# Designing a nanobody against a Blautia DUF5348 protein

The target is a DUF5348 domain-containing protein from Blautia, and the sequence used here may cover just one domain of it.

Target sequence: MRNRREGILVCDTVNQGYDIRFGLEEYYGSLHCGSHFEVRVKGKWIPVRLELDLPDRWYLVGLSHVELNGLQARI

The binder is a 115-residue nanobody, with three variable loops (CDR1, CDR2 and CDR3) on a supporting framework.

Starting sequence: QVQLVESGGGLVQAGGSLRLSCAASGFTHPILIMAWYRQAPGKEREWVAAIAAAKGTTKYADSVKGRFTISRDNAKNTVYLQMNSLKPEDTAVYYCYVKARGVYWGQGTQVTVSA

Co-folded model of the target and the binder:
Amino acid sequence: MRNRREGILVCDTVNQGYDIRFGLEEYYGSLHCGSHFEVRVKGKWIPVRLELDLPDRWYLVGLSHVELNGLQARI
Amino acid sequence: QVQLVESGGGLVQAGGSLRLSCAASGFTHPILIMAWYRQAPGKEREWVAAIAAAKGTTKYADSVKGRFTISRDNAKNTVYLQMNSLKPEDTAVYYCYVKARGVYWGQGTQVTVSA
Repeated sequence: MRNRREGILVCDTVNQGYDIRFGLEEYYGSLHCGSHFEVRVKGKWIPVRLELDLPDRWYLVGLSHVELNGLQARI
Repeated sequence: QVQLVESGGGLVQAGGSLRLSCAASGFTHPILIMAWYRQAPGKEREWVAAIAAAKGTTKYADSVKGRFTISRDNAKNTVYLQMNSLKPEDTAVYYCYVKARGVYWGQGTQVTVSA
């Protein structure tokens, strides 16, 4: 069973994608298409997959619409 | 170093065809999306067509659907735009776009469609 670590989903302007911030200077590392993790929605942890839609929109499979930057996440 | 080399632009009469090419090199991370954008004088840059590198899925702007075809040579990291039934309103600078770990733009190639 994976030991999941909690953080915040953040926009990674260097890589033009997303990352998870665990602390002040601590990051998971750039997420990629197909990355699996969980986000917190209405008090529950929901499994999601990060995907890239054409022409260049990042989204989470499992959520209808949401601003990705700032979501509570664990991986 | 990342390079995007576009070719195939030029002058063509309405109803004609052109094929644009963009050769991508120097990428150290997987390419996710290759696409074409265009910008006509006095207008904002607009998306034209895109192809997902892994799956080969394609998507087109409504204005070009049925006339333009995007394709990719996986072995060469080259994306193509076959433009058929060209209209004067297709006149623009066409830009190659690549999304990998970052986004990269080509210098653009002029396409001019005369009436």

The site combines the target's strand residues Gln16, Leu52, Asp53 and Trp58 with its loop residues Val14, Asn15, Cys33, Leu54, Pro55 and Asp56. Numbering runs sequentially along each chain and follows no antibody scheme.

All structures and binding effects here are computed, not measured. Each step mutates the current lead, the best design so far, and is compared with it.

## Step 1: A100H

Problem: Does A100H, in CDR3, make this binder stickier to the target?

Solution: No, it is predicted to be less sticky. The binder's Ala100 has no steady contact with the target, yet with histidine the complex cannot be modelled reliably. Contacts don't explain the loss, though the larger ring may disturb the loop. The starting design remains the lead.

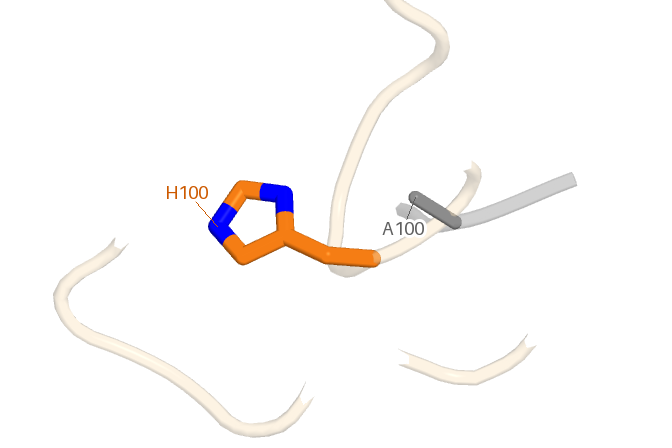
A100H, with no target residue near enough to draw; in all close-ups, old side chains are gray, new ones orange and target residues blue. In every panel, a dashed line is a polar contact in that particular model; the text counts only contacts that most of the models share.

## Step 2: T57S+K59F+R101I+V103A

Problem: Does T57S+K59F+R101I+V103A, spanning CDR2 and CDR3, weaken binding?

Solution: Yes, it is predicted to, and the set is dropped. In the lead, Thr57 grazes the target's Leu54, while Lys59 packs against that leucine and hydrogen-bonds to its backbone. The binder's Arg101 and Val103 rest on the target's Asn15 and Gln16, respectively. Phenylalanine cannot supply lysine's hydrogen bond, and alanine offers less surface than valine, but the variant has no dependable pose and no single mutation can be blamed.

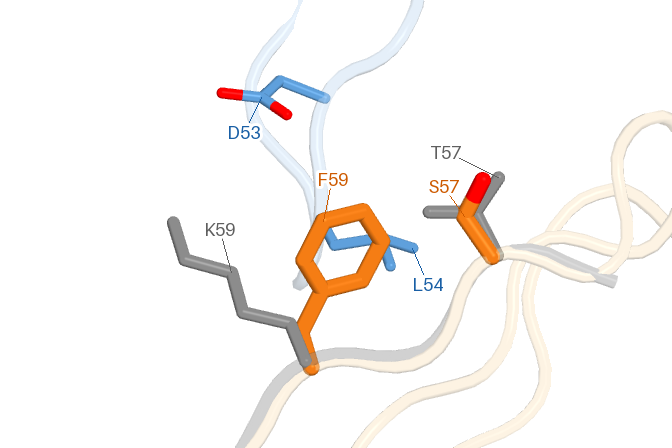
K59F and T57S, overlaid on the earlier design's pose, with the target's Asp53 and Leu54.

## Step 3: A52V

Problem: Which direction does binding move with A52V, in CDR2?

Solution: Downward, according to the prediction. The binder's Ala52 only brushes the target's Leu54. Valine might seem a natural partner for a leucine, but the variant's placement is uncertain, so no added packing can be established. Alanine stays.

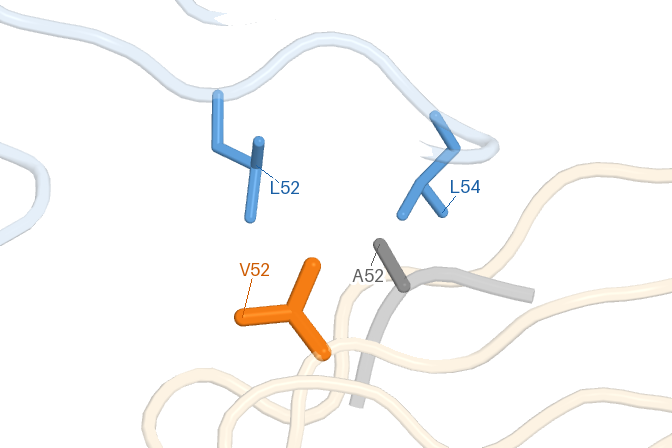
A52V with the target's Leu52 and Leu54.

## Step 4: K99R

Problem: Does K99R, in CDR3, bring about stronger binding than that of the current lead?

Solution: Yes, stronger binding is predicted, and this becomes the lead. The binder's Lys99 hydrogen-bonds to the backbone of the target's Gln16 and lies against Leu52, Asp56 and Trp58. Arginine keeps that bond, adds one to the Asn15 backbone and forms a salt bridge with Asp56, while trading Trp58 packing for Gln16. Its broad, charged tip probably helps by engaging backbone and acid together.

Elsewhere, the binder's Ile33 gains packing on the target's Pro55 and Asp56, and Arg101 bonds to the target's Ser30. The binder's Lys59 loses its backbone hydrogen bond.

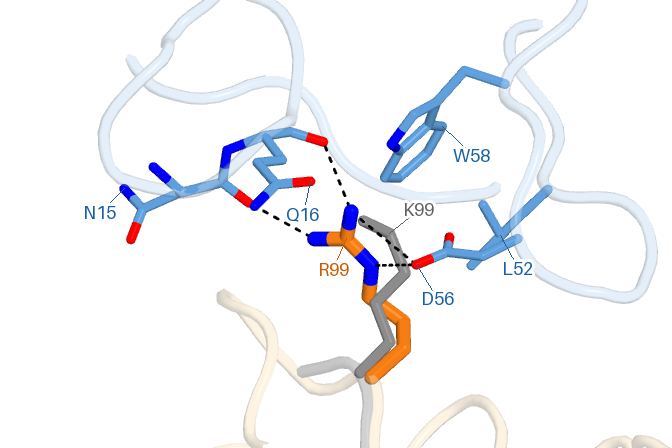
K99R with the target's Asn15, Gln16, Leu52, Asp56 and Trp58.

## Step 5: I33R+T58P+K59Y+G102I

Problem: Does the binder bind the target better with I33R+T58P+K59Y+G102I, which reaches all three loops?

Solution: No, it is predicted to bind far worse, and the lead stands. The binder's Ile33 packs against the target's Leu52, Leu54, Pro55 and Asp56. Its Lys59 rests on the target's Leu54, which Thr58 skims, and its Gly102 skims the target's Asn15. No reliable pose emerges for the variant. A charge on that largely hydrophobic patch could be costly, as could proline's rigidity, but the effects cannot be separated.

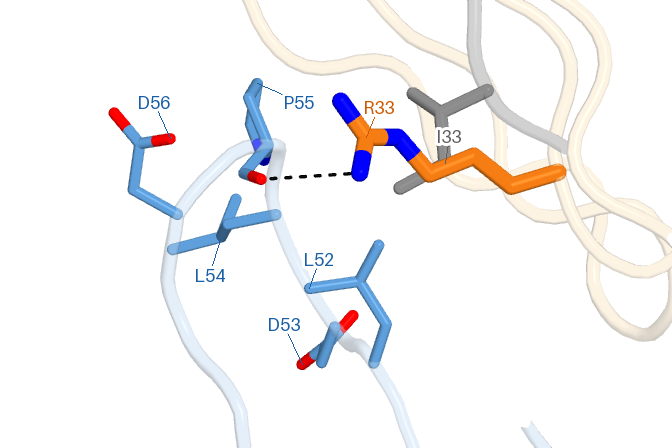
I33R with the target's Leu52, Asp53, Leu54, Pro55 and Asp56.

## Step 6: R99V

Problem: Is R99V, in CDR3, likely to strengthen binding?

Solution: No, it is predicted to weaken it greatly. Valine is short and nonpolar, so it cannot reproduce arginine's bonds to the target's Asn15 and Gln16 backbone or the salt bridge with Asp56. The complex has no trustworthy model, consistent with the loss of an anchor. Arginine stays.

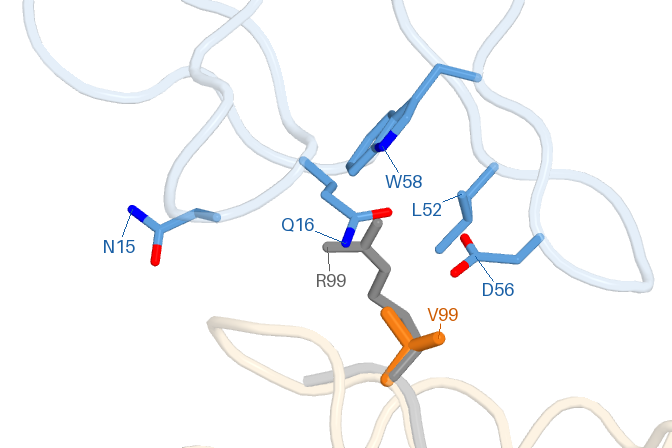
R99V, overlaid on the earlier design's pose, with the target's Asn15, Gln16, Leu52, Asp56 and Trp58.

## Step 7: L32I+A52F+R99W+R101Y

Problem: Does L32I+A52F+R99W+R101Y, spread over all three loops, make this binder stickier?

Solution: No, it is predicted to be much less sticky, and the set is discarded. In the lead, Leu32 packs against the target's Leu52, Ala52 brushes its Leu54 and Arg101 bonds to its Ser30. The variant cannot be placed with confidence. Tryptophan cannot replace Arg99's salt bridge to the target's Asp56, which makes it a plausible culprit, though the other mutations may contribute.

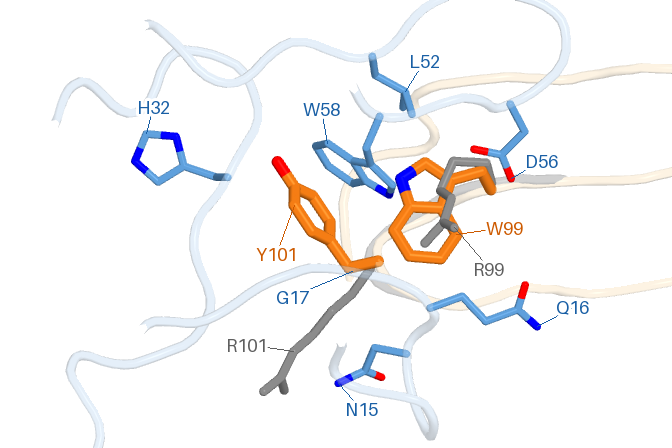
R99W and R101Y, overlaid on the earlier design's pose, with the target's Asn15, Gln16, Gly17, His32, Leu52, Asp56 and Trp58.

## Step 8: A52K

Problem: Does A52K, in CDR2, weaken binding?

Solution: No, predicted binding looks unaffected. Lysine reaches farther than alanine, packing against the target's Leu54 and hydrogen-bonding to the backbone of the target's Leu52. Meanwhile, the binder's Arg101 loses its bond to the target's Ser30. The new contacts bring no net benefit, so the lead is unchanged.

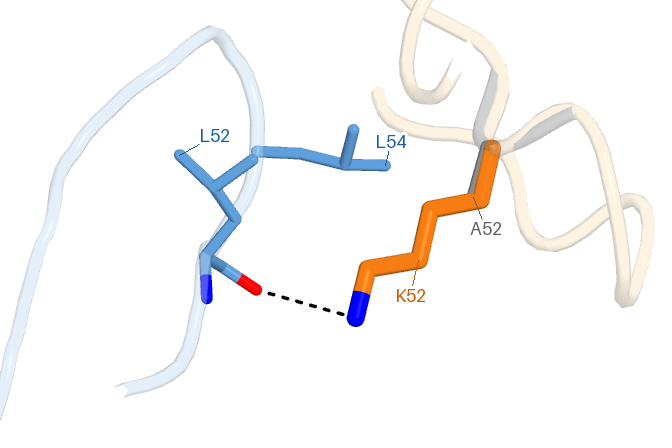
A52K with the target's Leu52 and Leu54.

## Step 9: A52V

Problem: Which direction does binding move with A52V, now that the lead carries Arg99?

Solution: Sharply downward in the prediction, so alanine stays. This time valine does pack against the target's Leu54, which alanine hardly reaches, so contacts don't account for the loss. Since the longer lysine is tolerated, size alone is an unlikely cause. Valine's branching next to the backbone may suit this part of CDR2 poorly.

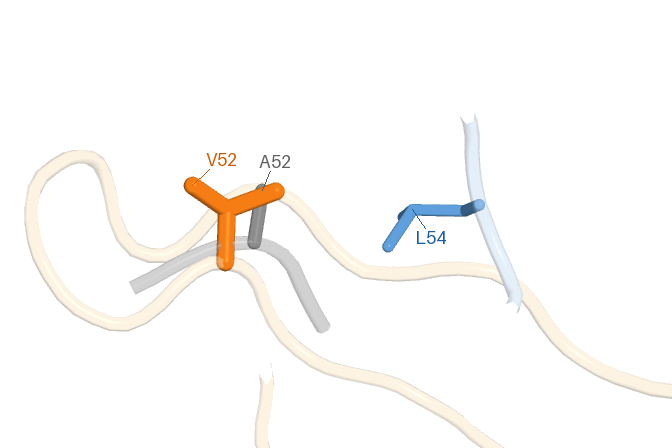
A52V with the target's Leu54.

## Step 10: Y97N

Problem: Does Y97N, in CDR3, bring about stronger binding than that of the current lead?

Solution: No, predicted binding weakens greatly, and the mutation is dropped. The binder's Tyr97 both hydrogen-bonds to and packs against the target's Asp56. Asparagine is polar too, but apparently too short, and makes no lasting contact. The damage extends to CDR1, where Leu32 lets go of the target's Leu52 and Ile33 of the target's Pro55 and Asp56.

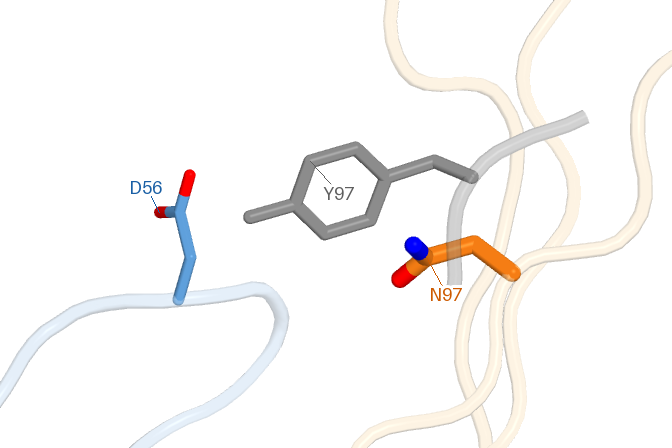
Y97N with the target's Asp56.

## Step 11: I51F

Problem: Does the binder bind the target better with I51F, in CDR2?

Solution: No, it is predicted to bind worse, so isoleucine stays. Old and new side chains alike make only marginal contact with the target's Leu54. The binder's Ala52 gains packing on that leucine, while Ile33 loses the target's Pro55. The effect may be indirect, with the bulky ring shifting its neighbors.

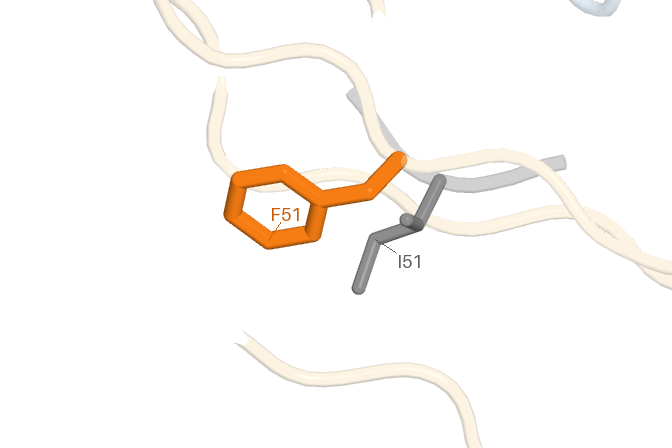
I51F, with no target residue near enough to draw.

## Step 12: I33L+A52N+R99K+A100S

Problem: Is I33L+A52N+R99K+A100S, involving all three loops, likely to strengthen binding?

Solution: No, it is predicted to weaken it severely, and the lead stands. The binder's Ala52 and Ala100 have little or no contact with the target, but Ile33 covers the target's Leu52, Leu54, Pro55 and Asp56, and Arg99 bridges to Asp56. The variant yields no credible pose. Returning to lysine undoes the change from step 4 and probably explains part of the loss, while the other shares are unknown.

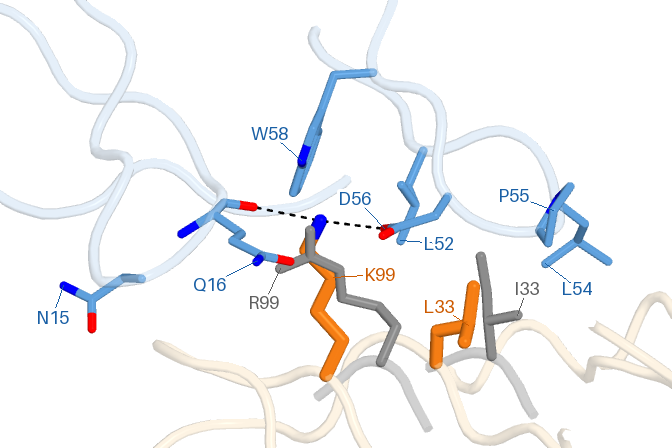
R99K and I33L with the target's Asn15, Gln16, Leu52, Leu54, Pro55, Asp56 and Trp58.

## Step 13: V103Y

Problem: Does V103Y, in CDR3, make this binder stickier?

Solution: No, it is predicted to be less sticky. The binder's Val103 rests on the target's Gln16, and tyrosine extends that contact to Asn15. However, the binder's Ile33 and Arg99 both stop packing against the target's Asp56. The ring may win its extra surface by nudging the interface out of position. Valine stays.

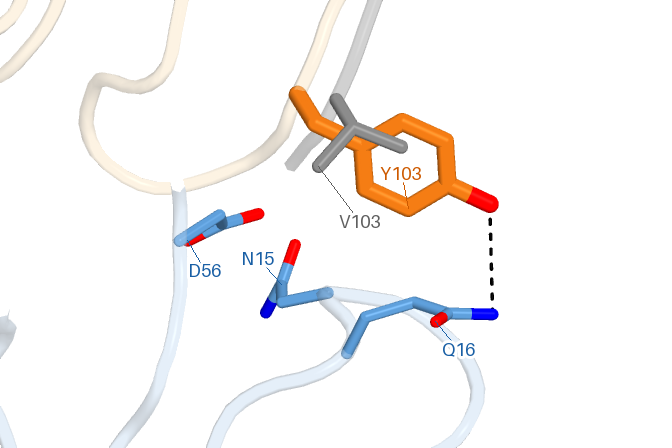
V103Y with the target's Asn15, Gln16 and Asp56.

## Step 14: R101I

Problem: Does R101I, on its own in CDR3, weaken binding?

Solution: No, predicted binding is about the same. Arginine's hydrogen bond to the target's Ser30 gives way to simple packing by isoleucine. That suggests neither the bond nor the charge is essential here. With nothing gained, the lead is unchanged.

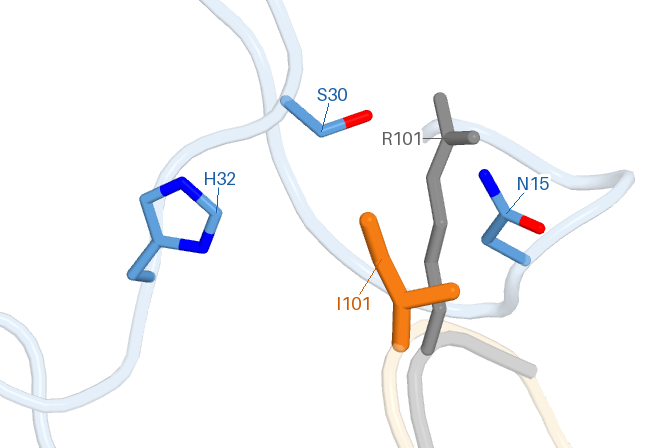
R101I with the target's Asn15, Ser30 and His32.

## Step 15: Y97R

Problem: Which direction does binding move with Y97R, in CDR3?

Solution: Upward in the prediction, making this the new lead. Arginine keeps tyrosine's packing against the target's Asp56, replaces the neutral hydrogen bond with a salt bridge, and bonds to the target's Gln16 as well. Reach combined with positive charge seems to suit this spot. The gain comes even though the binder's Ile33 and Arg99 lose packing on Asp56 and Arg101 loses its bond to the target's Ser30.

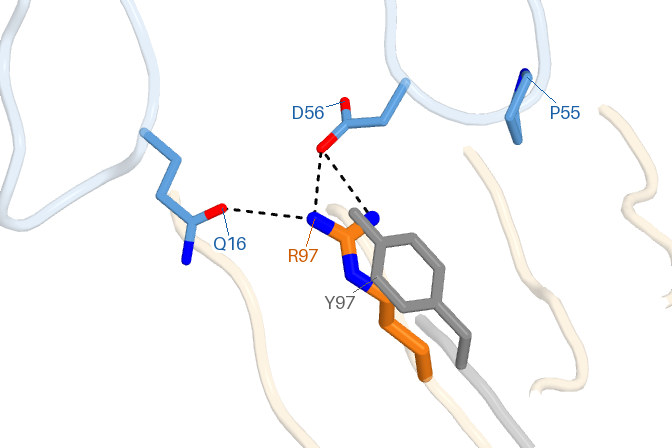
Y97R with the target's Gln16, Pro55 and Asp56.

## Step 16: H29G+L32I+R101N+G102T

Problem: Does H29G+L32I+R101N+G102T, in CDR1 and CDR3, bring about stronger binding than that of the current lead?

Solution: Yes, stronger binding is predicted, and all four mutations carry forward. The binder's Ile32 keeps leucine's contact with the target's Leu52 and adds Cys33, although the binder's Ile33 loses that leucine. Where Gly102 only grazed the target's Asn15, threonine packs against it and forms a hydrogen bond.

The binder's position 29 has no steady contact before or after, and position 101 remains peripheral. Ile32 and Thr102 are plausible contributors, but neither is tested alone, so the credit belongs to the set.

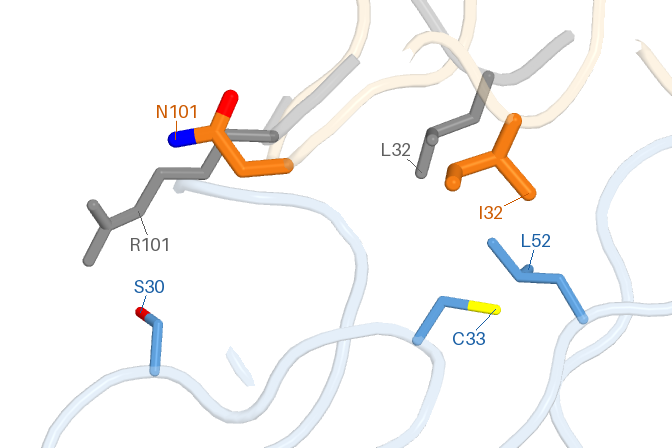
L32I and R101N with the target's Ser30, Cys33 and Leu52.

## Step 17: R97Y

Problem: Does the binder bind the target better with R97Y, which restores the original CDR3 tyrosine?

Solution: No, it is predicted to bind worse. Tyrosine again hydrogen-bonds to and packs against the target's Asp56, but the salt bridge from this position and the bond to the target's Gln16 disappear. The binder's Arg99 regains packing on Asp56, apparently too little to compensate. Arginine stays, now preferred in two different backgrounds.

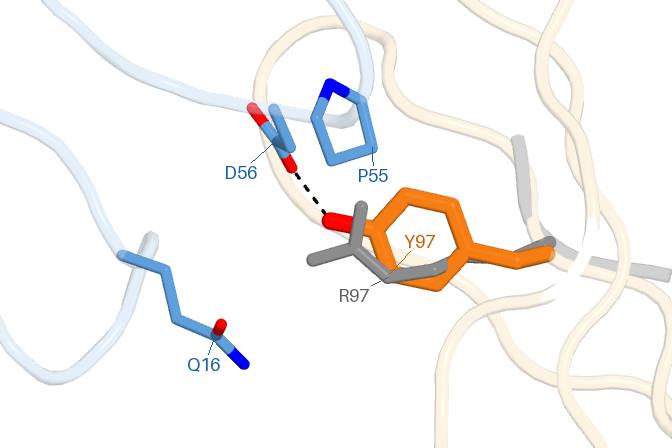
R97Y with the target's Gln16, Pro55 and Asp56.

## Step 18: A52N

Problem: Is A52N, on its own in CDR2, likely to strengthen binding?

Solution: No, it is predicted to be neutral, and the lead is unchanged. Like alanine, asparagine just brushes the target's Leu54. It also lacks valine's branch next to the backbone, which fits the idea that shape matters more than polarity here.

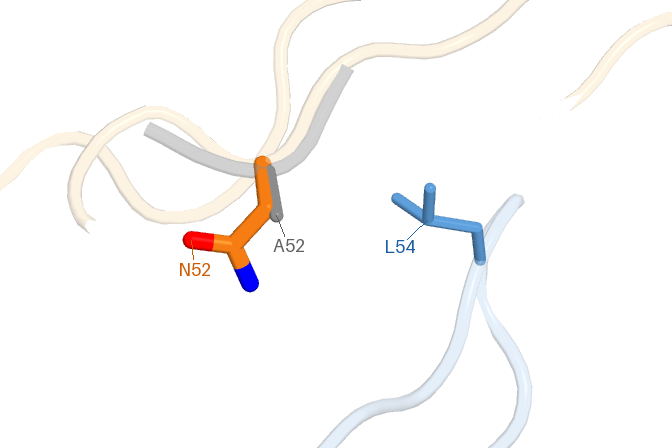
A52N with the target's Leu54.

## Step 19: A53V

Problem: Does A53V, in CDR2, make this binder stickier?

Solution: No, it is predicted to be about equally sticky. Neither alanine nor valine at the binder's position 53 holds a steady contact with the target, so the extra hydrophobic surface presumably goes unused. The mutation is not kept.

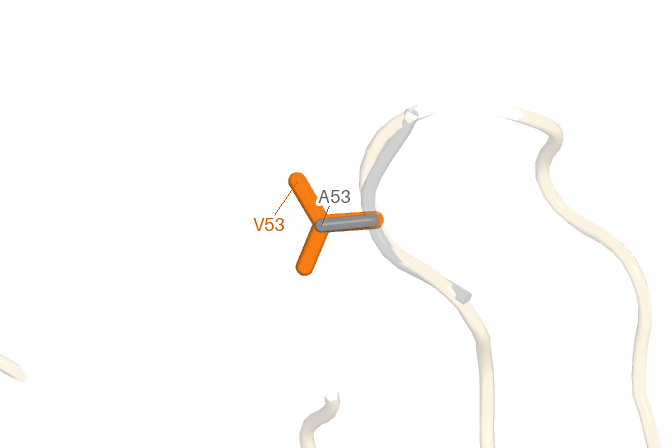
A53V, with no target residue near enough to draw.

## The final design

The best design is the lead from step 16, carrying H29G+L32I+Y97R+K99R+R101N+G102T. It is predicted to bind far better than the starting nanobody, though confidence in its modelled interface is only moderate.

Final sequence: QVQLVESGGGLVQAGGSLRLSCAASGFTGPIIIMAWYRQAPGKEREWVAAIAAAKGTTKYADSVKGRFTISRDNAKNTVYLQMNSLKPEDTAVYYCRVRANTVYWGQGTQVTVSA

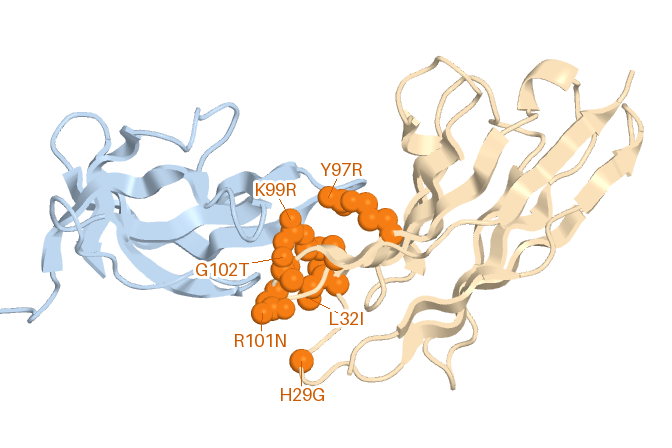
The whole final complex, with the target pale blue, the binder pale orange and the side chains that differ from the start as orange spheres.

## What this target wants from a binder

Above all, the predictions favor long, positively charged side chains around the target's Asp56. Arginines at binder positions 97 and 99 both form salt bridges with it while hydrogen-bonding into the target's Asn15 and Gln16 region. Beside them, a compact Val103 covers the target's Gln16, and a small, polar Thr102 engages its Asn15, although threonine's benefit is not isolated.

The rest of the modelled interface is mostly nonpolar packing. The binder's Ile32 meets the target's Cys33 and Leu52. Its Ile33, Ala50 and Lys59 lie against the target's Leu54, and its Ala50 and framework Trp47 against the target's Pro55. None is varied alone, so keeping them is the cautious choice.

The predictions argue against short, uncharged residues at binder positions 97 and 99, valine at 52, and the rings tried at 51, 100 and 103. Positions 53 and 101 tolerate the single substitutions tested, and 52 accepts lysine or asparagine, all without gain. Extra contact alone is a poor guide here: the favored designs keep the hydrophobic patch covered and pair the target's Asp56 with arginine.